Designing a minibinder for a Brevibacillus ChrR-like cupin domain-containing protein

The starting design is a helical minibinder of 94 residues: SRDKVLILIHVVGSVLAAEGFSPRVVRALVQKLYDFLDNTPESDDVEDVIQEALDISRQFLREQGVSEKDVEEIIETVQEVHEQVLKINVEKNN

Its target is a ChrR-like cupin domain-containing protein from Brevibacillus, possibly a single domain of it: MPGTYFKLLFCDLVSGNFTLLLKVDPNIKAAIHWHLHNTEAYIIEGGFYYEDGDDKGYAGYYTCESAGAIHEPFTAPEGVTMLAISHGPIGGYTDDGQLALMADARLHYLMARENGAVEFTTLVDYTHGSL

Co-folded model of the target and the binder:
């Protein structure tokens, strides 16, 4: 997905929690997604907003996407960098609005490992067979 | 790499769950794909392994009574989602 980048900082295969450093280029409309659990974010740079809303997050702000939220934010003209703490899977939708992907902690770890990007990831894995 | 196949198996499970297959059916296919991968020697040609995993998935869906049209729609969705996941930019930590 062009213009979207993440570093996997923490991944807990027991609880399902994971922490990302998320960066999105300017003027990107993020894909529709569904938060099955709370996702907390601290905005480090830039920001994002929703189409009809007031400002939703700028540098120095804390936000939380409540469990069950479905949303499609836009990045500010400066883009956004945020620390994102997800307490469970994120549902991804296809362009036609069909739910098609449950992106959990394990999937994020597999993606990071495929890209050679897990050397400094803090991994909690008492399953010993998920990976 | 082998992680590409592990990601494919995850995508198969996600797509079937979204299509409304029962947890028992989803788990059966996912386990079949893990068993396939465990019995496949490591290979330089991961794309052939991916195609065989998709063929196993097609046959499984046929055995569940899924129409040929729906089998191909499901597999096309799996391939599209898998490709999109593999294109996400994941950066190394410092």
């Amino acid at each position: 997905m062009p213009g979207t980048y993440f570093k996997l900082l923490f991944c807990d295969l027991v609880s399902g929690n994971f922490t990302l450093l998320l960066k999105v280029d300017p003027n990107i409309k993020a894909a529709i997604h569904w938060h099955l659990h709370n996702t907390e974010a601290y905005i480090i740079e830039g920001g994002f907003y929703y189409e009809d809303g007031d400002d939703k997050g700028y540098a120095g702000y804390y936000t939380c996407e409540s469990a069950g939220a479905i949303h499609e934010p836009f990045t500010a003209p400066e883009g956004v960098t945020m620390l994102a703490i997800s307490h469970g899977p994120i549902g991804g939708y296809t362009d036609d609005g069909q739910l098609a992907l449950m992106a959990d902690a394990r999937l994020h770890y597999l993606m990071a490992r495929e890209n050679g990007a897990v050397e400094f990831t803090t991994l909690v894995d008492y399953t010993h067979g998920s990976l | 790499s082998r992680d590409k196949v592990l990601i494919l198996i995850h995508v198969v499970g996600s797509v079937l769950a979204a299509e409304g297959f029962s947890p028992r059916v989803v788990r059966a296919l996912v386990q079949k794909l893990y068993d396939f991968l465990d019995n496949t020697p490591e290979s330089d040609d991961v794309e052939d392994v991916i195609q065989e995993a998709l063929d196993i998935s097609r046959q499984f869906l046929r055995e569940q009574g899924v129409s040929e049209k729906d089998v191909e729609e499901i597999i096309e969705t799996v391939q599209e989602v898998h490709e999109q996941v593999l294109k996400i930019n994941v950066e190394k930590n410092n």

All structures and outcomes here come from computation, and none from experiment.

The binder's first helix lies along the target helix bearing L107, L110, M111, R113 and E114, and reaches the target strand at L101 and M102. Its second helix hydrogen bonds to target R106, and its fourth touches target L101 and M111. Its tail runs beside the target strand from T4 to K7, pairing backbone to backbone with F6. Every change is made to the binder, on the best design so far, called the template.

1. Binder D3, in the first helix, forms a salt bridge with target R113 and sits near the like-charged E114. If D3Q were built, would it beat the template at binding?

Prediction: Probably not; it would fall far short. Glutamine still touches both residues and hydrogen bonds to R113, but the salt bridge is gone. That charge pair seems to be worth more than any relief from repulsion by E114.

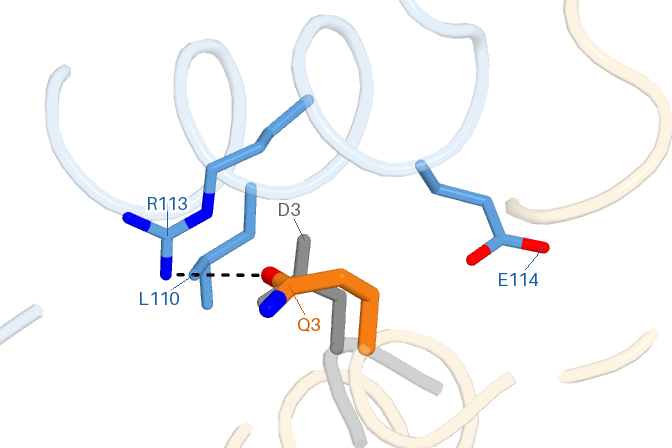
D3Q beside target L110, R113 and E114, with the old side chain gray, the new one orange and target residues blue. Each close-up shows one of several predicted models, with close polar atoms joined by dashes; the description keeps to bonds found in a majority of the models.

2. Binder A18 grazes target L99 and A100, while K87 makes a backbone hydrogen bond with target M1. What verdict describes the binding consequence of A18G/K87H?

Prediction: None. Glycine brushes target Q98 and L99, histidine keeps only faint contact with M1, and binder V85 gains contact with target L101. These may be minor shifts, or they may cancel. The template stays.

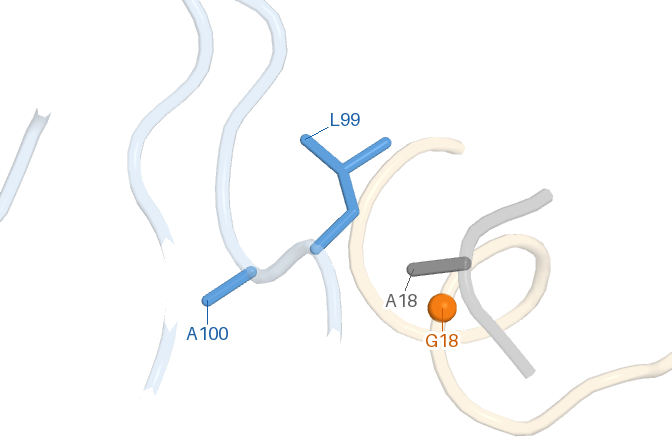
A18G near target L99 and A100.

3. Binder I7 nestles against L107, L110 and M111 on the target helix. Is binding up, down or flat after I7V?

Prediction: Down. Valine, one carbon shorter, reaches only L107. Although binder V85 picks up target L101, the hydrophobic patch probably needs isoleucine's longer reach.

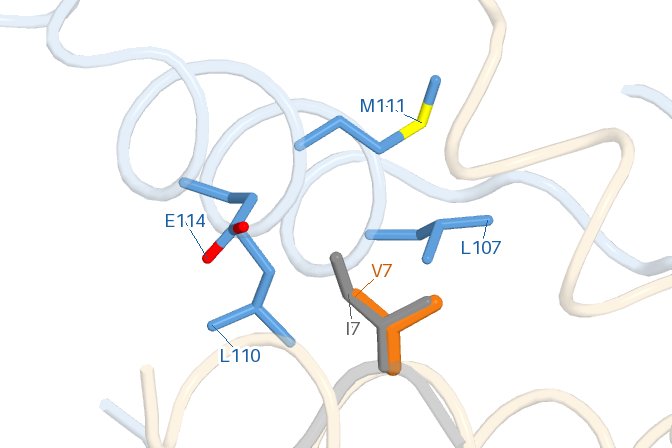
I7V with target L107, L110, M111 and E114.

4. Binder V81, in the fourth helix, rests against target L101. Would V81H bind better than the template?

Prediction: Probably not; it would fall short. Histidine touches target A100 and hydrogen bonds to its backbone, but leaves L101. The polar bond appears a poor trade for the hydrophobic contact.

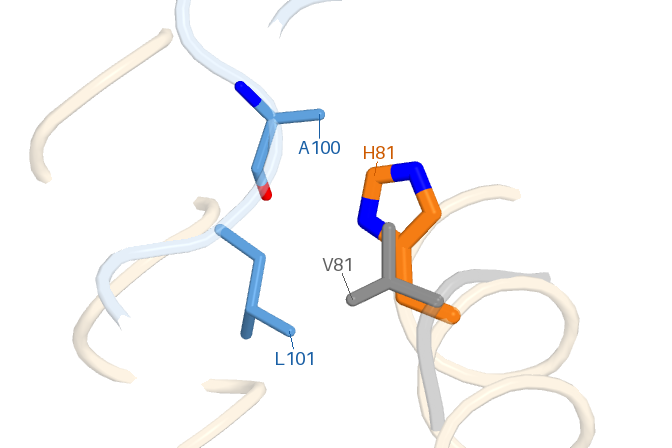
V81H beside target A100 and L101.

5. Binder V90, in the tail, sits among target F6, M111, A112 and N115. What does V90F do to binding?

Prediction: Improvement. Phenylalanine keeps all four partners and adds target L8, suggesting that the ring fills a largely hydrophobic pocket more completely. Binder K92 loses contact with target G116, and N93 its hydrogen bond to the L8 backbone, yet this design becomes the template.

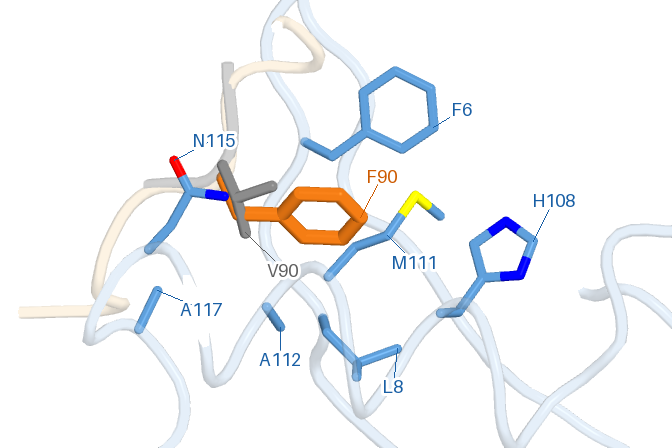
V90F among target F6, L8, M111, A112 and N115.

6. Binder K87, at the end of the fourth helix, holds target M1 through a bond between backbones. Does K87A send binding up, down or leave it flat?

Prediction: Up. The bond survives, as it needs no particular side chain. Binder K92 regains target G116, while I88 loses target M111. These contacts do not clearly explain the gain. K87A joins V90F in the template.

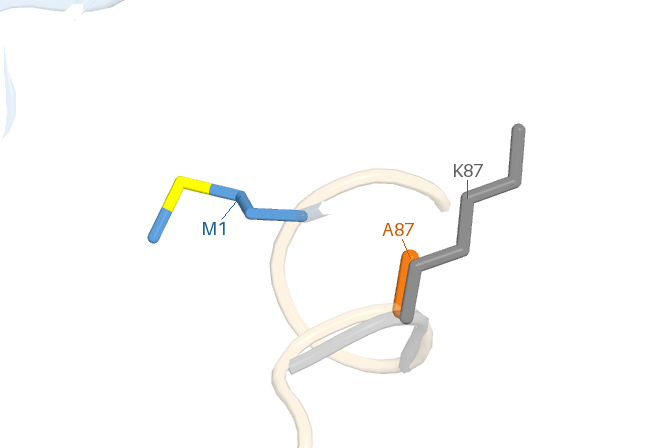
K87A beside target M1.

7. Binder V81 still leans on target L101. Assuming V81K were built, would it outdo the template at binding?

Prediction: Probably not; it would do worse. Lysine meets target A100 instead of L101, and binder I88 regains target M111. Both larger, polar replacements abandon L101, so a compact hydrophobic residue seems to suit this spot.

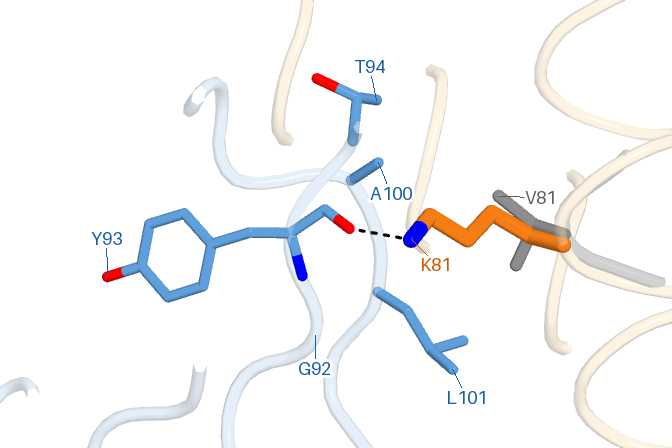
V81K with target Y93, T94, A100 and L101.

8. Binder F90 touches target F6, L8, M111, A112 and N115. Its neighbor E91 lies against target Y5 and K7 and pairs with the F6 backbone. Which word sums up the effect of F90H/E91I on binding?

Prediction: Improvement. Histidine gives up L8 but adds target A117 and a hydrogen bond to N115. Isoleucine keeps the glutamate's contacts, and its branched side chain suits an extended strand. Binder Q84 now touches target M1 and A31 and bonds to the M1 backbone, which A87 and N89 cease to do. Neither change can be credited alone, and both enter the template.

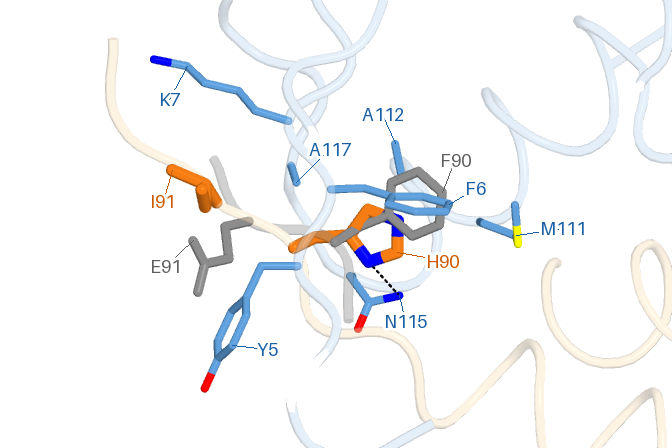
F90H/E91I with target Y5, F6, K7, M111, N115 and A117.

9. Binder T77 has no lasting contact with the target, and A87 now rests against target M1. Up, down or flat: where does binding go after T77E/A87V?

Prediction: Down. Glutamate only skims target T94 and A100, and valine hardly meets M1. Binder Q84 loses its packing against target M1, A31 and I32. That loosening may be the cost, but either change could cause it.

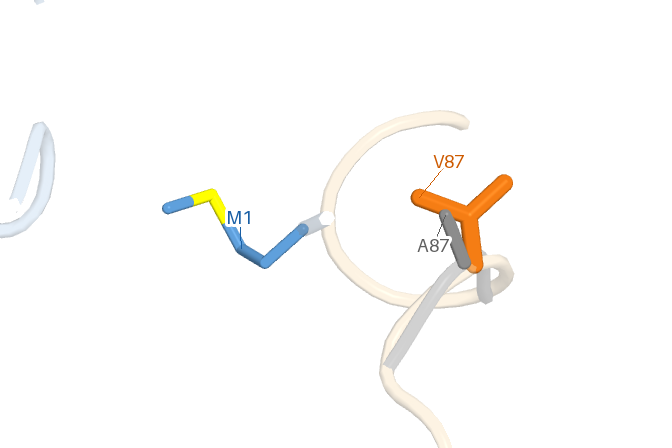
A87V next to target M1.

10. Binder D3 pairs with target R113 beside E114, while H90 touches target F6, M111, A112, N115 and A117 and hydrogen bonds to N115. Would D3N/H90L bind more tightly than the template?

Prediction: Probably not; it would trail by a wide margin. Asparagine trades the salt bridge for hydrogen bonds to target R113, E114 and the L110 backbone. Leucine loses M111 and the bond to N115. Among other shifts, binder K4 gains a salt bridge with target E114, while I7 loses target M111 and Q84 loses target M1. The missing charge echoes D3Q, though H90L may share the blame.

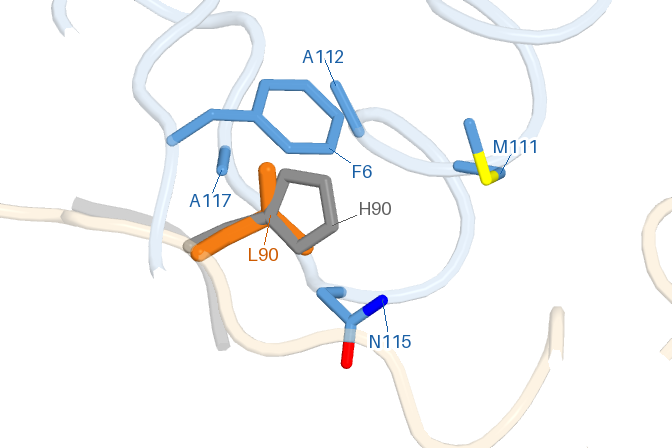
H90L among target F6, M111, A112, N115 and A117.

11. Binder S14 touches target L101 and hydrogen bonds to the M102 backbone. What verdict captures the effect of S14W on binding?

Prediction: Decline, and a large one. Tryptophan lies against L101 and M102 without that bond, and binder Q84 loses target A31. A small hydroxyl side chain probably fits close to the strand where a bulky ring cannot.

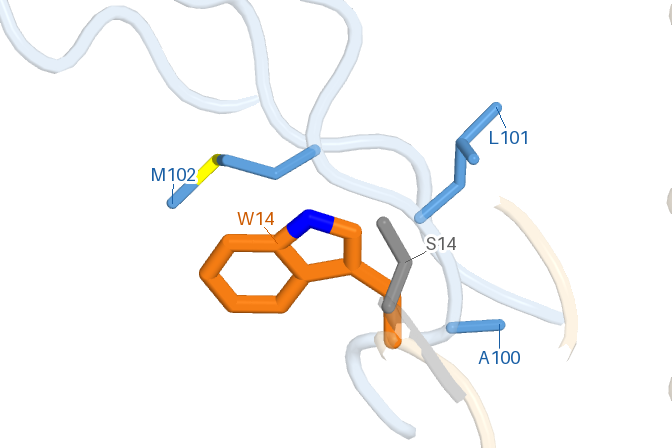
S14W against target A100, L101 and M102.

12. Binder Y34, in the second helix, hydrogen bonds to target R106. Is binding up, down or flat with Y34D?

Prediction: Flat. The shorter aspartate makes no persistent target contact, despite a charge that could complement arginine. The tyrosine's bond apparently adds little. The template keeps Y34.

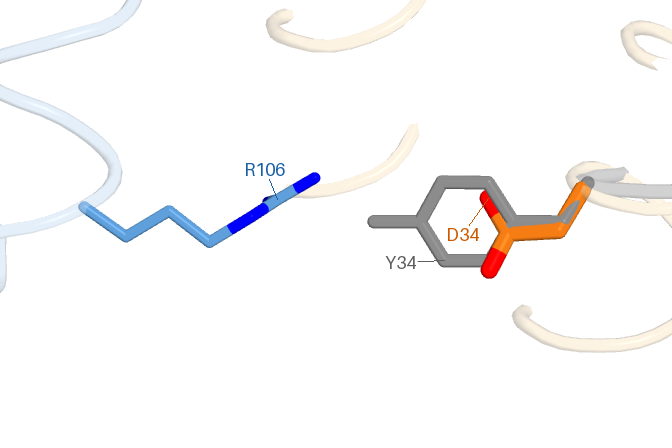
Y34D near target R106.

13. Binder I91 lies against target Y5 and K7 and pairs with the F6 backbone. If I91F were made, would it surpass the template at binding?

Prediction: Probably not; they would be about even. Phenylalanine keeps these contacts and adds target K23, while binder A87 gains target P2. The backbone pairing may matter more here than extra side-chain surface. I91 stays.

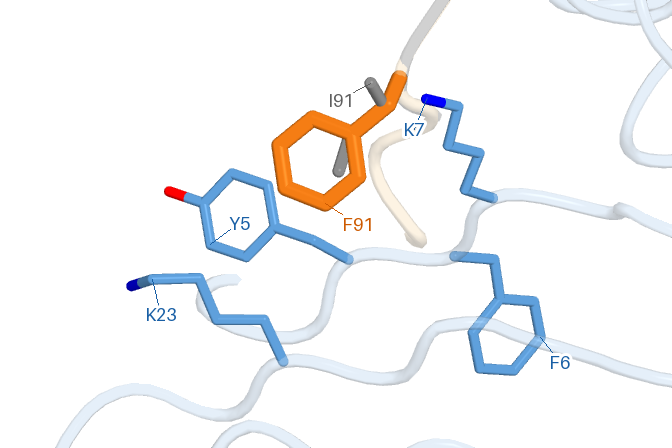
I91F with target Y5, F6, K7 and K23.

14. Binder S1 hydrogen bonds to target E114, and H10 touches target L107 while bonding to the M102 backbone. How does S1H/H10W affect binding?

Prediction: Decline, by a lot. The complex cannot be modelled reliably, so the new contacts are unknown. Tryptophan may crowd the space beside L107 and disrupt the bond to M102, but its effect cannot be separated from that of S1H.

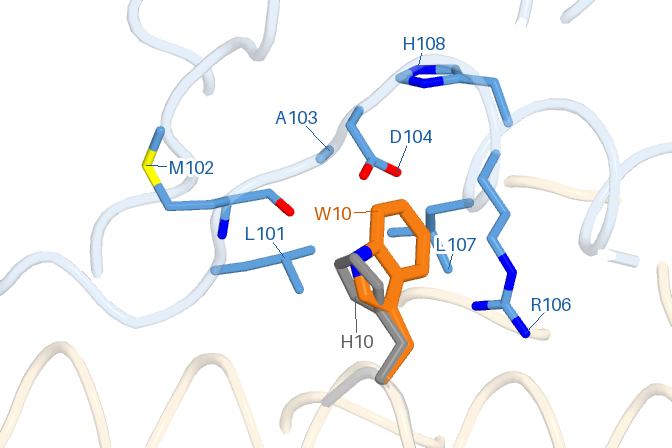
H10W laid onto the earlier design's pose, near target L101, M102, R106 and L107.

15. Binder D3 makes its salt bridge with target R113, and I91 sits along target Y5, F6 and K7. Does binding go up, down or stay flat after D3R/I91V?

Prediction: Down, sharply. No trustworthy binding arrangement emerges. Arginine would put a positive charge next to R113, a plausible cause given the other designs lacking D3, although I91V is not tested alone.

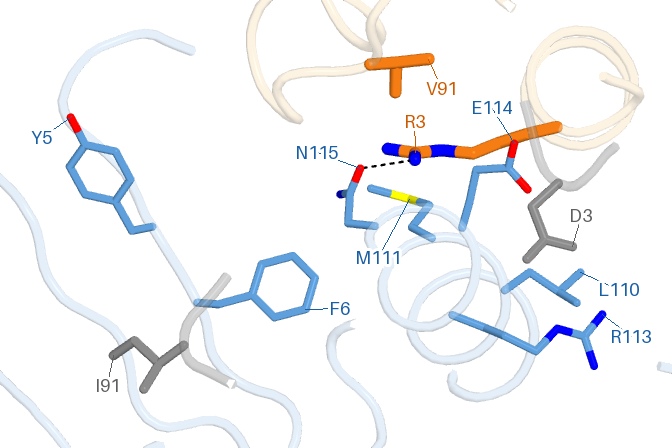
D3R/I91V with target Y5, F6, R113 and E114.

16. Binder N94, at the tip of the tail, touches target F120. Would N94Q be a stronger binder than the template?

Prediction: Probably not; the two would be roughly level. Glutamine keeps F120, and its backbone hydrogen bonds to target K7. A chain end is often mobile, which may explain the indifference. N94 is retained.

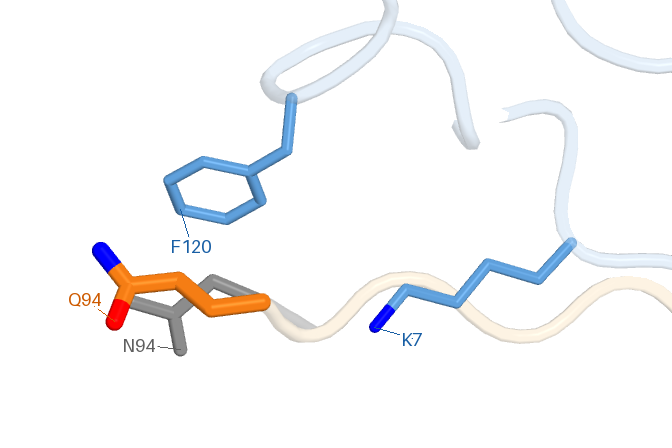
N94Q with target K7 and F120.

The best design comes from step 8 and carries K87A/V90H/E91I relative to the start. Its interface is modelled with confidence, and it is predicted to bind far better than the starting design.

Final sequence: SRDKVLILIHVVGSVLAAEGFSPRVVRALVQKLYDFLDNTPESDDVEDVIQEALDISRQFLREQGVSEKDVEEIIETVQEVHEQVLAINHIKNN

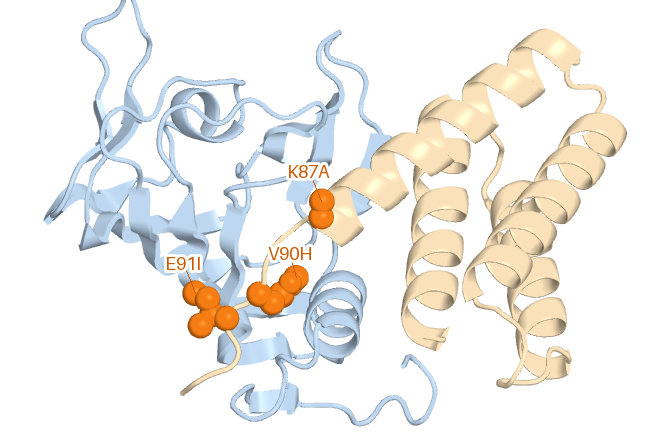
The whole final complex, with the target pale blue, the binder pale orange and the side chains that differ from the start as orange spheres.

For this target, the predictions favor a first helix with aspartate at binder position 3 to pair with target R113, isoleucine at 7 to span target L107, L110 and M111, and a small serine at 14 to bond to the target's M102 backbone. Histidine at 10 bonds to that backbone too and is worth keeping, on less direct evidence. In the fourth helix, they favor a compact hydrophobic residue at 81 against target L101, and alanine over lysine at 87.

The tail is favored when it pairs with the target strand at F6 and places a ring at binder position 90, between target F6, M111 and N115. Phenylalanine serves there, and histidine with isoleucine at 91 is predicted to do better still. Binder positions 34 and 94 tolerate the replacements tried, as does 91 with phenylalanine. The predictions argue against losing the negative charge at 3, shortening 7, adding bulk at 14 and putting long polar side chains at 81.